# A nanobody against a Pseudomonas exonuclease domain-containing protein

Target sequence: MEEMEIIEIGATLVAAADARELDHFQRFVRPVRRPLLTHFCRDLTHISQANVDGAAHLDTVWEAFERWLAQHRPRLAGWASWGDYDRRQLEQEWRQHGLTSQLSEVPHVNLKQRFGEVRQLPRPVGLNAALQLAGMSFQGQQHRALEDARNTARLLPLVLPVEH

Starting nanobody (VHH): QVQLQESGGGLVQAGGSLRLSCAASGTIFEILAMGWYRQAPGKEREFVATIMDNGRIAYADSVKGRFTISRDNAKNTVYLQMNSLKPEDTAVYYCAVFAAPRDRPGYLYFYWGQGTQVTVSS

The predicted pose of the binder on its target:
């Protein structure tokens, strides 16, 4: 009964009005329970063993992430992800490591669900499929945390439009 | 359309109390969060307090222990009880609502009130 460990944290801070990137965060995380990356993981993510071997463990990386969030906290209105898995994964890691997060102080938006509702899809679709439905293609390297966050942000205006 | 109506601001001496309220009306399907921001002269608008649809509450450090946010879900109304007011609390207070209107399911909007002045004299 094996659980996935976080090996990268990536986030983009965007303006709600137009999804313009204001800042970003990216760090690798050294796993504790399974310190060697599988061949599948390296092929999927393009993250090398050297990247994770040189990284801090989750508690240190999370402290850096929270300091980054704190720089923006007075203007932070929410956070979003493609689906609910990332929120549940983060909450599990918070409990396991005794961590707290400023993200729990703002509303979460499940963009996967919202995009499906906006487009009247019979069921929610993955990030790549949603980009294609919006006439876009995935930019950058798939399965990397910051690139996934940036591509997710490109779909935000379709759910959070500016009022006319 | 969603409309916000704020009330409860005014002039008060330091150490005093005020209670702000904000009622959200219109064709509302879902409210994800309601809260308060404030803007002092010459400063950027800043977070004060929020209450989310799951009941979680957050406060800015500068008001924690002095301000209390609450919500009446039946009336879509959010309140901010402000105790032990300081001159530094002087600002225009804005109601903010993050919500989906009924006529556009799936879409989300940030709605802002027009603001209510709070002035704390020493």
């Amino acid at each position: 009964m094996e659980e996935m460990e976080i090996i990268e944290i990536g986030a983009t801070l965007v303006a709600a009005a137009d999804a313009r990137e204001l800042d970003h965060f990216q760090r690798f995380v050294r796993p504790v329970r399974r310190p060697l990356l599988t061949h599948f993981c390296r092929d999927l993510t393009h993250i090398s063993q050297a990247n994770v071997d040189g990284a801090a463990h989750l508690d240190t990386v999370w402290e850096a992430f929270e300091r980054w969030l704190a720089q923006h906290r007075p203007r932070l209105a929410g956070w979003a992800s493609w689906g609910d898995y990332d929120r549940r994964q983060l909450e599990q890691e918070w409990r396991q490591h005794g961590l707290t997060s400023q993200l729990s102080e703002v509303p979460h938006v499940n963009l996967k669900q919202r995009f499906g509702e906006v487009r009247q899809l019979p069921r929610p679709v993955g990030l790549n499929a949603a980009l294609q439905l919006a006439g876009m293609s995935f930019q950058g390297q798939q399965h990397r945390a910051l690139e996934d966050a940036r591509n997710t942000a490109r779909l935000l205006p379709l759910v959070l439009p500016v009022e006319h | 359309q969603v409309q916000l109506q704020e009330s409860g601001g005014g002039l008060v001496q330091a150490g005093g109390s005020l209670r702000l309220s904000c009622a959200a009306s219109g064709t509302i399907f879902e409210i994800l969060a309601m809260g308060w921001y404030r803007q002092a002269p010459g400063k950027e608008r800043e977070f004060v307090a929020t209450i989310m649809d799951n009941g979680r509450i957050a406060y800015a450090d500068s008001v924690k222990g002095r301000f209390t946010i609450s919500r009446d879900n039946a009336k879509n109304t959010v309140y901010l009880q402000m105790n032990s007011l300081k001159p530094e609390d002087t600002a225009v207070y804005y109601c903010a609502v993050f919500a989906a209107p009924r006529d556009r399911p799936g879409y989300l909007y940030f709605y802002w009130g027009q603001g209510t002045q709070v002035t704390v004299s020493s």

The site combined a largely hydrophobic patch of the target (Val106, Pro107, Val109 and Val159 to Pro161) with charged residues such as Glu105 and Arg114. All three of the binder's CDR loops reached it, while framework Phe47 lay against target Arg73 and Pro74. Numbering is sequential along each chain and follows no antibody scheme. Every structure and effect on binding here was a computational prediction, not a measurement.

## Contacts across the three loops

The first mutant combined Glu30Ser and Phe110Ala. Glu30 had formed a salt bridge with target Arg114, and Phe110 had rested on target Ala16, Ala77 and Leu160. With these changes, the binder ranked below the starting design in predicted binding. It had no reliable pose, and either the lost charge or the lost ring could have been responsible.

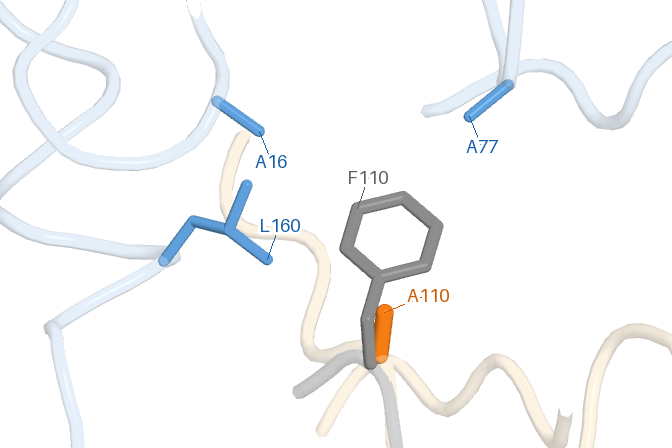
Phe110Ala, with the old side chain gray, the new one orange, and target Ala16, Ala77 and Leu160 blue. The close-ups each come from a single predicted structure, whose polar contacts are dashed; only those that persist from model to model count as bonds in the text.

Arg56Gly removed a CDR2 side chain that grazed target Ser104. Against the current lead, still the starting design, its computed binding was judged worse. No clear pose emerged. A long, positive side chain may suit the neighbourhood of target Glu105, or glycine may have loosened the loop.

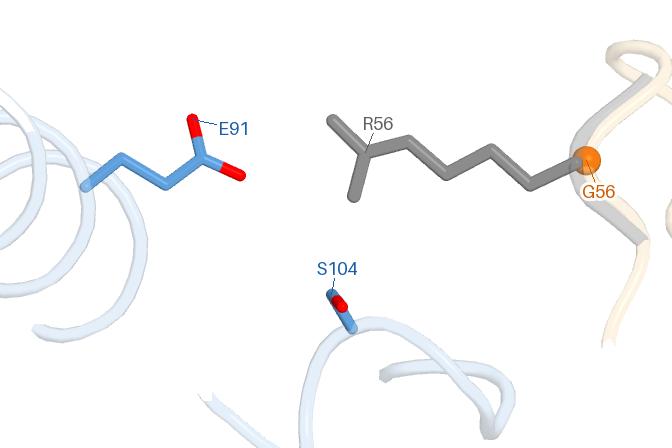
Arg56Gly with target Glu91 and Ser104.

Glu30Asp shortened the partner of target Arg114, while Met52Phe replaced a residue lying on target Glu105, Val106 and Pro107. This mutant was predicted to associate less readily than the current lead. Its placement was uncertain; the acid may have been too short or the ring too bulky.

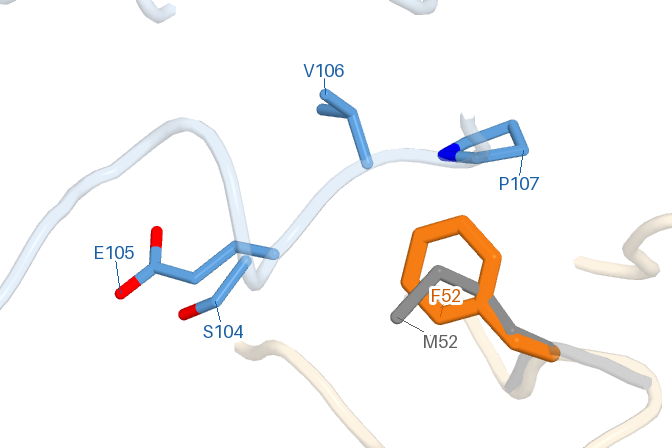
Met52Phe beside target Ser104 to Pro107.

Tyr107Trp and Tyr109Phe altered two CDR3 rings, the first touching target Val118 and Pro161, the second target Pro161 and Glu163. Together they lowered predicted affinity. The new contacts could not be assigned, but keeping both positions aromatic was apparently not enough.

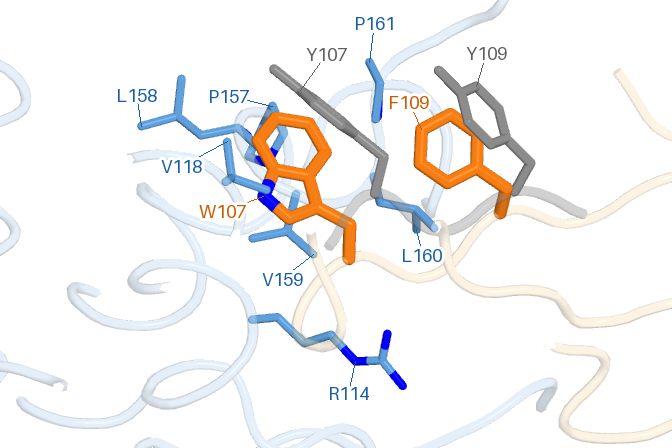
Tyr107Trp and Tyr109Phe near target Arg114, Val118 and Pro157 to Pro161.

## CDR2 and the edges of the site

Met52Leu changed only the side chain over target Glu105, Val106 and Pro107. In predicted binding it ranked far above the current lead, which it replaced. Leucine met the same three residues, so the contacts alone did not explain the gain. Its shorter, less flexible side chain may have fitted that surface more snugly.

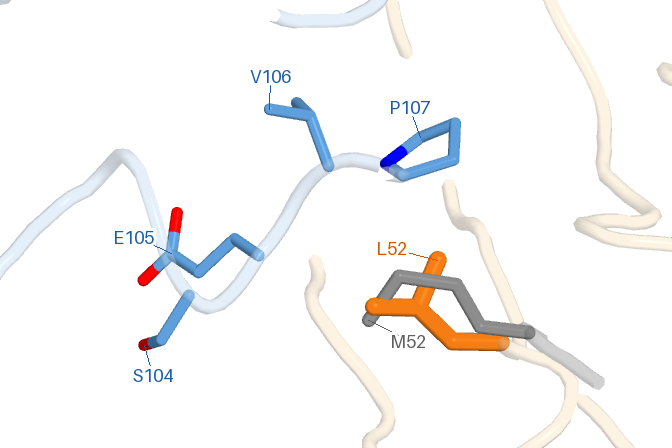
Met52Leu beside target Ser104 to Pro107.

Pro105Gly and Gly106Ser changed two CDR3 residues that brushed target Glu117 and Val118, with Gly106 also skimming target Arg114 and Val159. Modelled binding was far worse than the current lead's, with no dependable pose. Proline restricts the backbone and glycine permits unusual angles, so either change could have reshaped the loop.

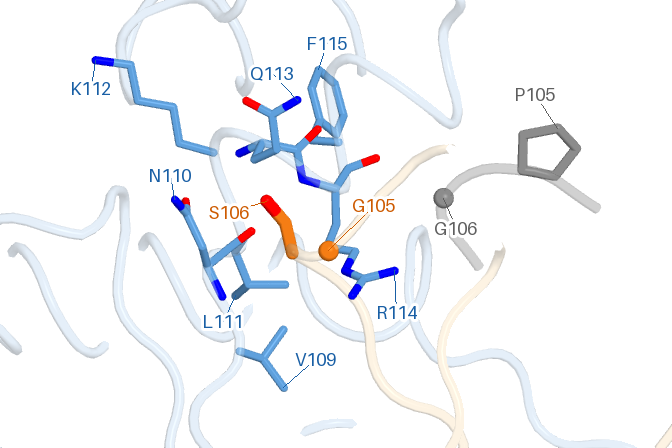
Pro105Gly and Gly106Ser with target Val109 to Phe115.

Phe29Ser came with Arg56Lys. Phe29 had no stable contact, while Arg56 by now made a hydrogen bond to target Ser104 and a salt bridge to target Glu105. The mutant was predicted to associate more readily and became the current lead. Ser29 also made no lasting contact, Lys56 simply rested against target Glu105, and binder Glu44 regained a salt bridge to target Arg75 seen in the starting design. Neither change could be credited alone, though arginine's polar bonds seemed dispensable.

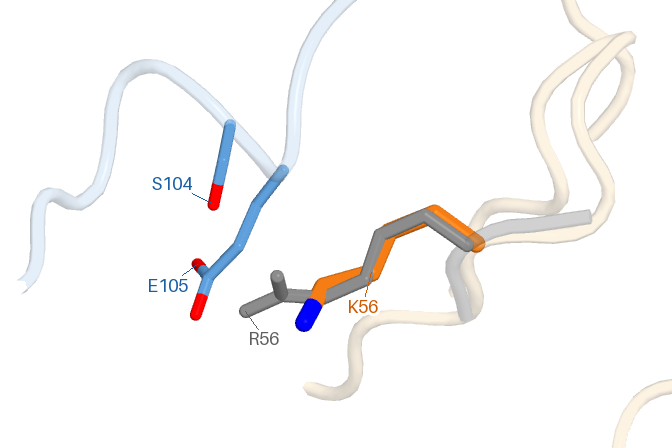
Arg56Lys beside target Ser104 and Glu105.

## The hydrophobic patch

Leu108Trp was paired with Tyr111Gly. Leu108 had sat against target Val109 and Arg114, its backbone hydrogen-bonded to that of target Val159, while Tyr111 had no consistent partner. The pair sharply lowered predicted affinity and left the pose unresolved. Tryptophan may have fitted leucine's place poorly, although the new glycine could also have mattered.

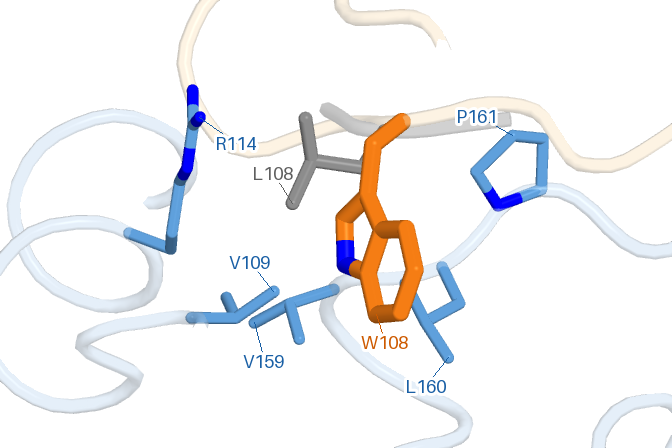
Leu108Trp among target Val109, Arg114 and Val159 to Pro161.

Gly106Asp and Tyr109Asp replaced the glycine skimming target Arg114, Glu117, Val118 and Val159 and a ring then lying on target Pro161 and His164. The binder was predicted to rank far below the current lead. It found no convincing placement, perhaps because charged groups are costly to bury against nonpolar residues.

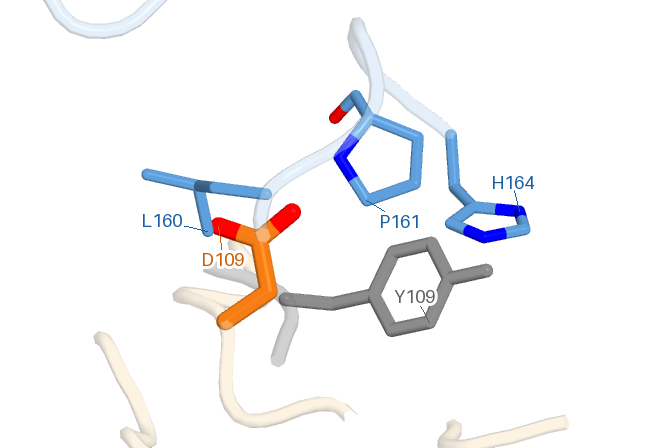
Tyr109Asp near target Leu160, Pro161 and His164.

Leu52Ile and Tyr107Pro came next. Leu52 had covered target Glu105 to Pro107, and Tyr107 had touched target Val118, Val159 and Pro161. Computed binding was judged far worse than the current lead's, and the contacts were uncertain. Proline removed a ring and constrained the backbone, which might have sufficed; isoleucine's share was unknown.

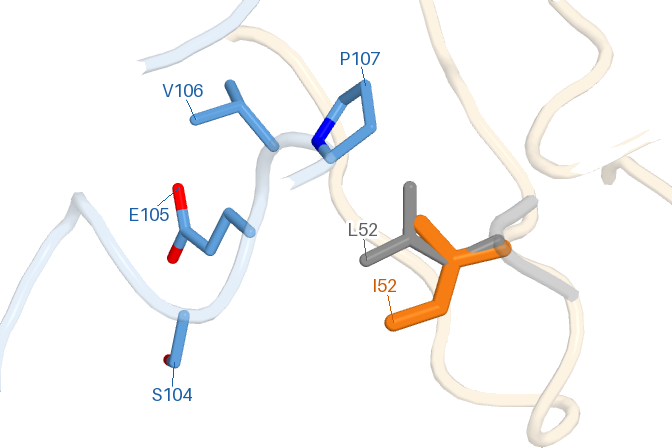
Leu52Ile beside target Ser104 to Pro107.

Thr50Asn changed a residue in slight contact with target Glu105, and Leu108Trp again enlarged the one on target Val109 and Arg114. The mutant was expected to associate far less readily than the current lead. No trustworthy pose emerged. The recurring tryptophan was the likelier cause, though it was never tested alone.

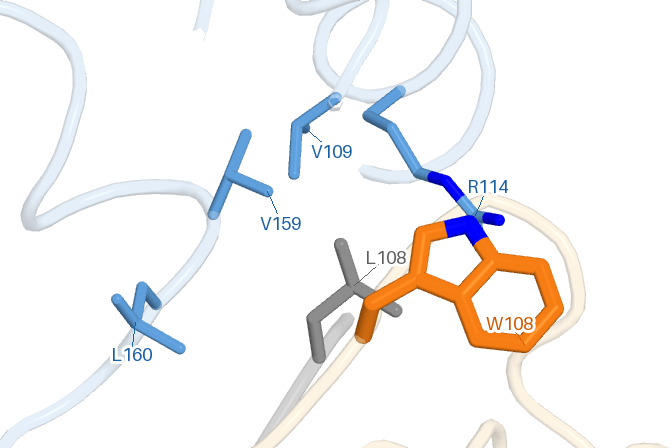
Leu108Trp among target Val109, Arg114, Val159 and Leu160.

Leu108Ala, by itself, trimmed that same side chain on target Val109 and Arg114. It greatly reduced predicted affinity, and the binder could not be placed reliably. Alanine can still make backbone hydrogen bonds, so the loss pointed to leucine's hydrophobic fit.

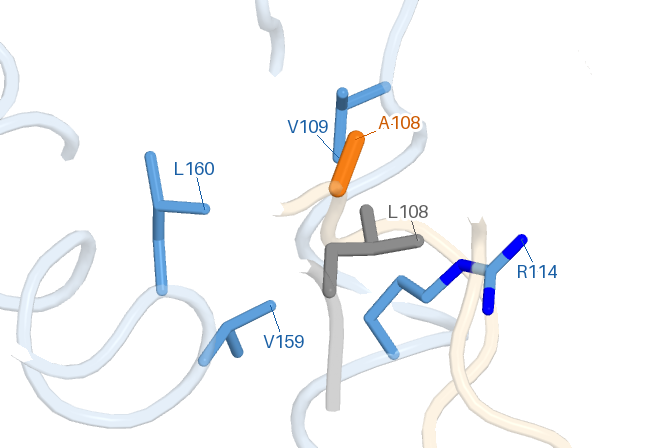
Leu108Ala among target Val109, Arg114, Val159 and Leu160.

## Around target Arg114

Glu30Gly removed the acid paired with target Arg114, and Gly106Tyr added a ring where glycine had brushed target Arg114, Glu117, Val118 and Val159. In modelled binding this mutant ranked far below the current lead, without a settled pose. The missing salt bridge and crowding of CDR3 were both plausible causes.

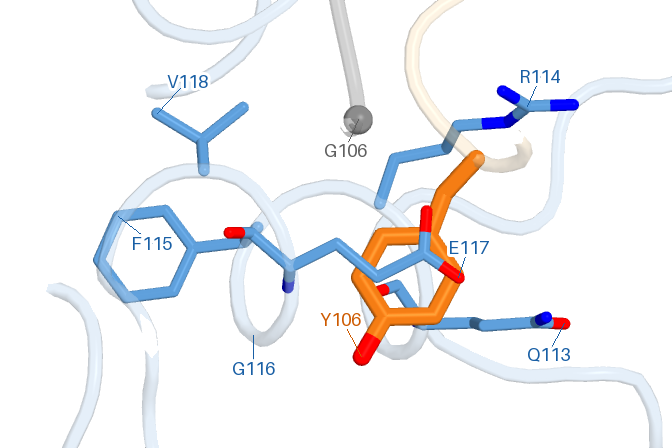
Gly106Tyr beside target Gln113 to Val118.

Glu30Gln neutralised the partner of target Arg114, while Phe98Tyr added a hydroxyl to a ring on target Pro107 and Val109. Predicted binding was far worse than the current lead's, and the pose was unclear. Glutamine cannot form a salt bridge, and the hydroxyl may have been unwelcome on a nonpolar surface.

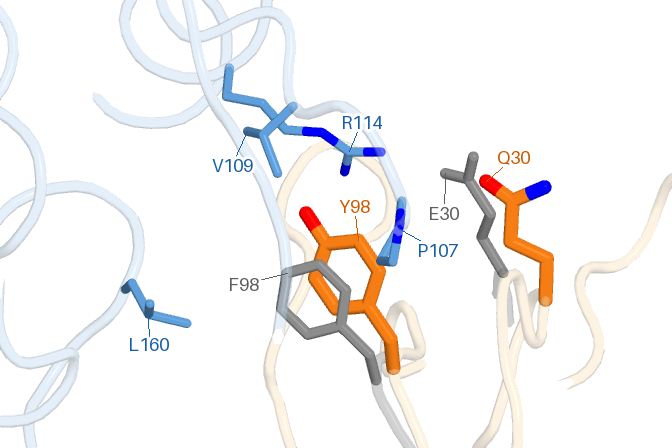
Glu30Gln and Phe98Tyr with target Pro107, Val109, Arg114 and Leu160.

Ala100Gly and Pro101Val altered CDR3 where Ala100 grazed target Arg114 and Pro101 had no regular partner. The mutant was predicted to associate more readily and became the current lead. Neither new residue held a contact, and binder Glu44 lost its salt bridge to target Arg75. The contacts did not explain the gain; a freer backbone may have helped the loop settle.

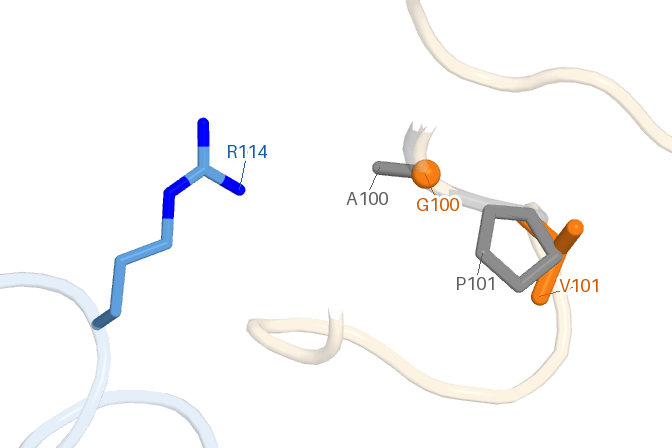
Ala100Gly and Pro101Val with target Arg114.

## Around target Pro107 and Pro161

Leu52Tyr put a ring where leucine had met target Glu105, Val106 and Pro107. It cut predicted affinity steeply and gave no credible pose. Like the mutant carrying Phe52, it suggested that an aromatic side chain was too large here.

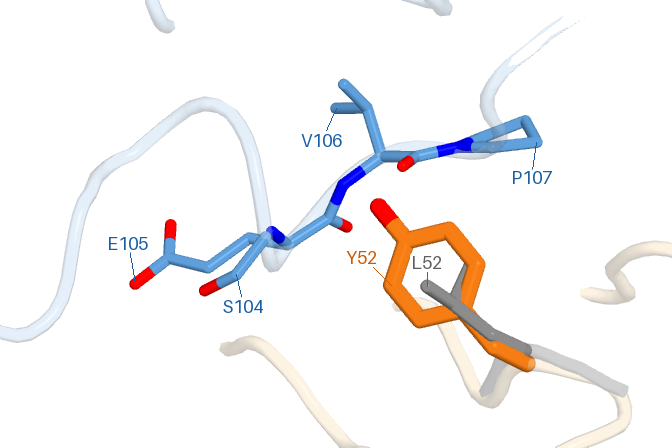
Leu52Tyr beside target Ser104 to Pro107.

Asp53Ser changed a residue without a stable contact, and Tyr107Pro removed the ring on target Val118, Val159 and Pro161. The binder ranked far below the current lead in predicted binding, and its pose was undetermined. Both mutants carrying Tyr107Pro had fared badly, implicating that change without isolating it.

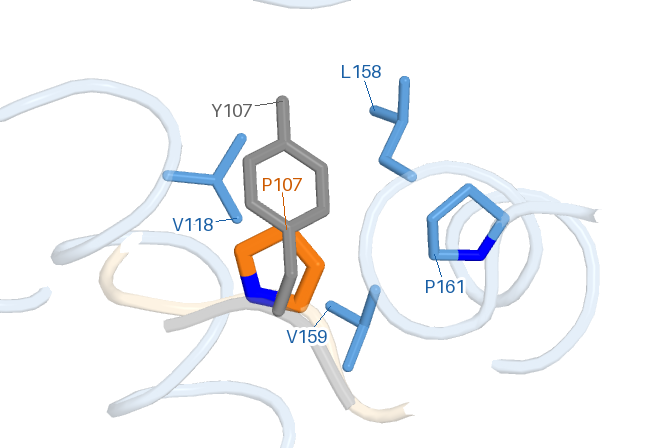
Tyr107Pro near target Val118, Leu158, Val159 and Pro161.

## The whole interface

The best design carried Phe29Ser, Met52Leu, Arg56Lys, Ala100Gly and Pro101Val. Its predicted binding was far better than the starting design's, with moderate confidence in the modelled interface.

Final sequence: QVQLQESGGGLVQAGGSLRLSCAASGTISEILAMGWYRQAPGKEREFVATILDNGKIAYADSVKGRFTISRDNAKNTVYLQMNSLKPEDTAVYYCAVFAGVRDRPGYLYFYWGQGTQVTVSS

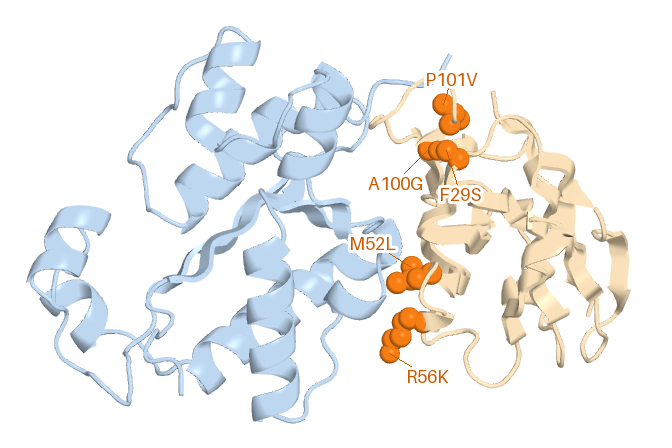
The final complex, with the target pale blue, the binder pale orange and side chains that differ from the start as orange spheres.

The predictions favored leucine at binder position 52, over target Glu105 to Pro107, and at binder position 108, against target Val109 and Arg114. They also favored a long, positive side chain at binder position 56, near target Glu105.

Evidence from paired changes was less direct. It favored keeping binder Glu30 opposite target Arg114, the Pro105 and Gly106 pair in CDR3, and the binder's rings at Phe98, Tyr107, Tyr109 and Phe110 on and around the hydrophobic patch. Framework Phe47 kept its contacts but was never varied.

On the binder, the predictions argued most directly against tyrosine at 52, glycine at 56 and alanine at 108. With less certainty, they also disfavored tryptophan at 108, proline at 107, any tested replacement of Gly106, and shortening or neutralising Glu30.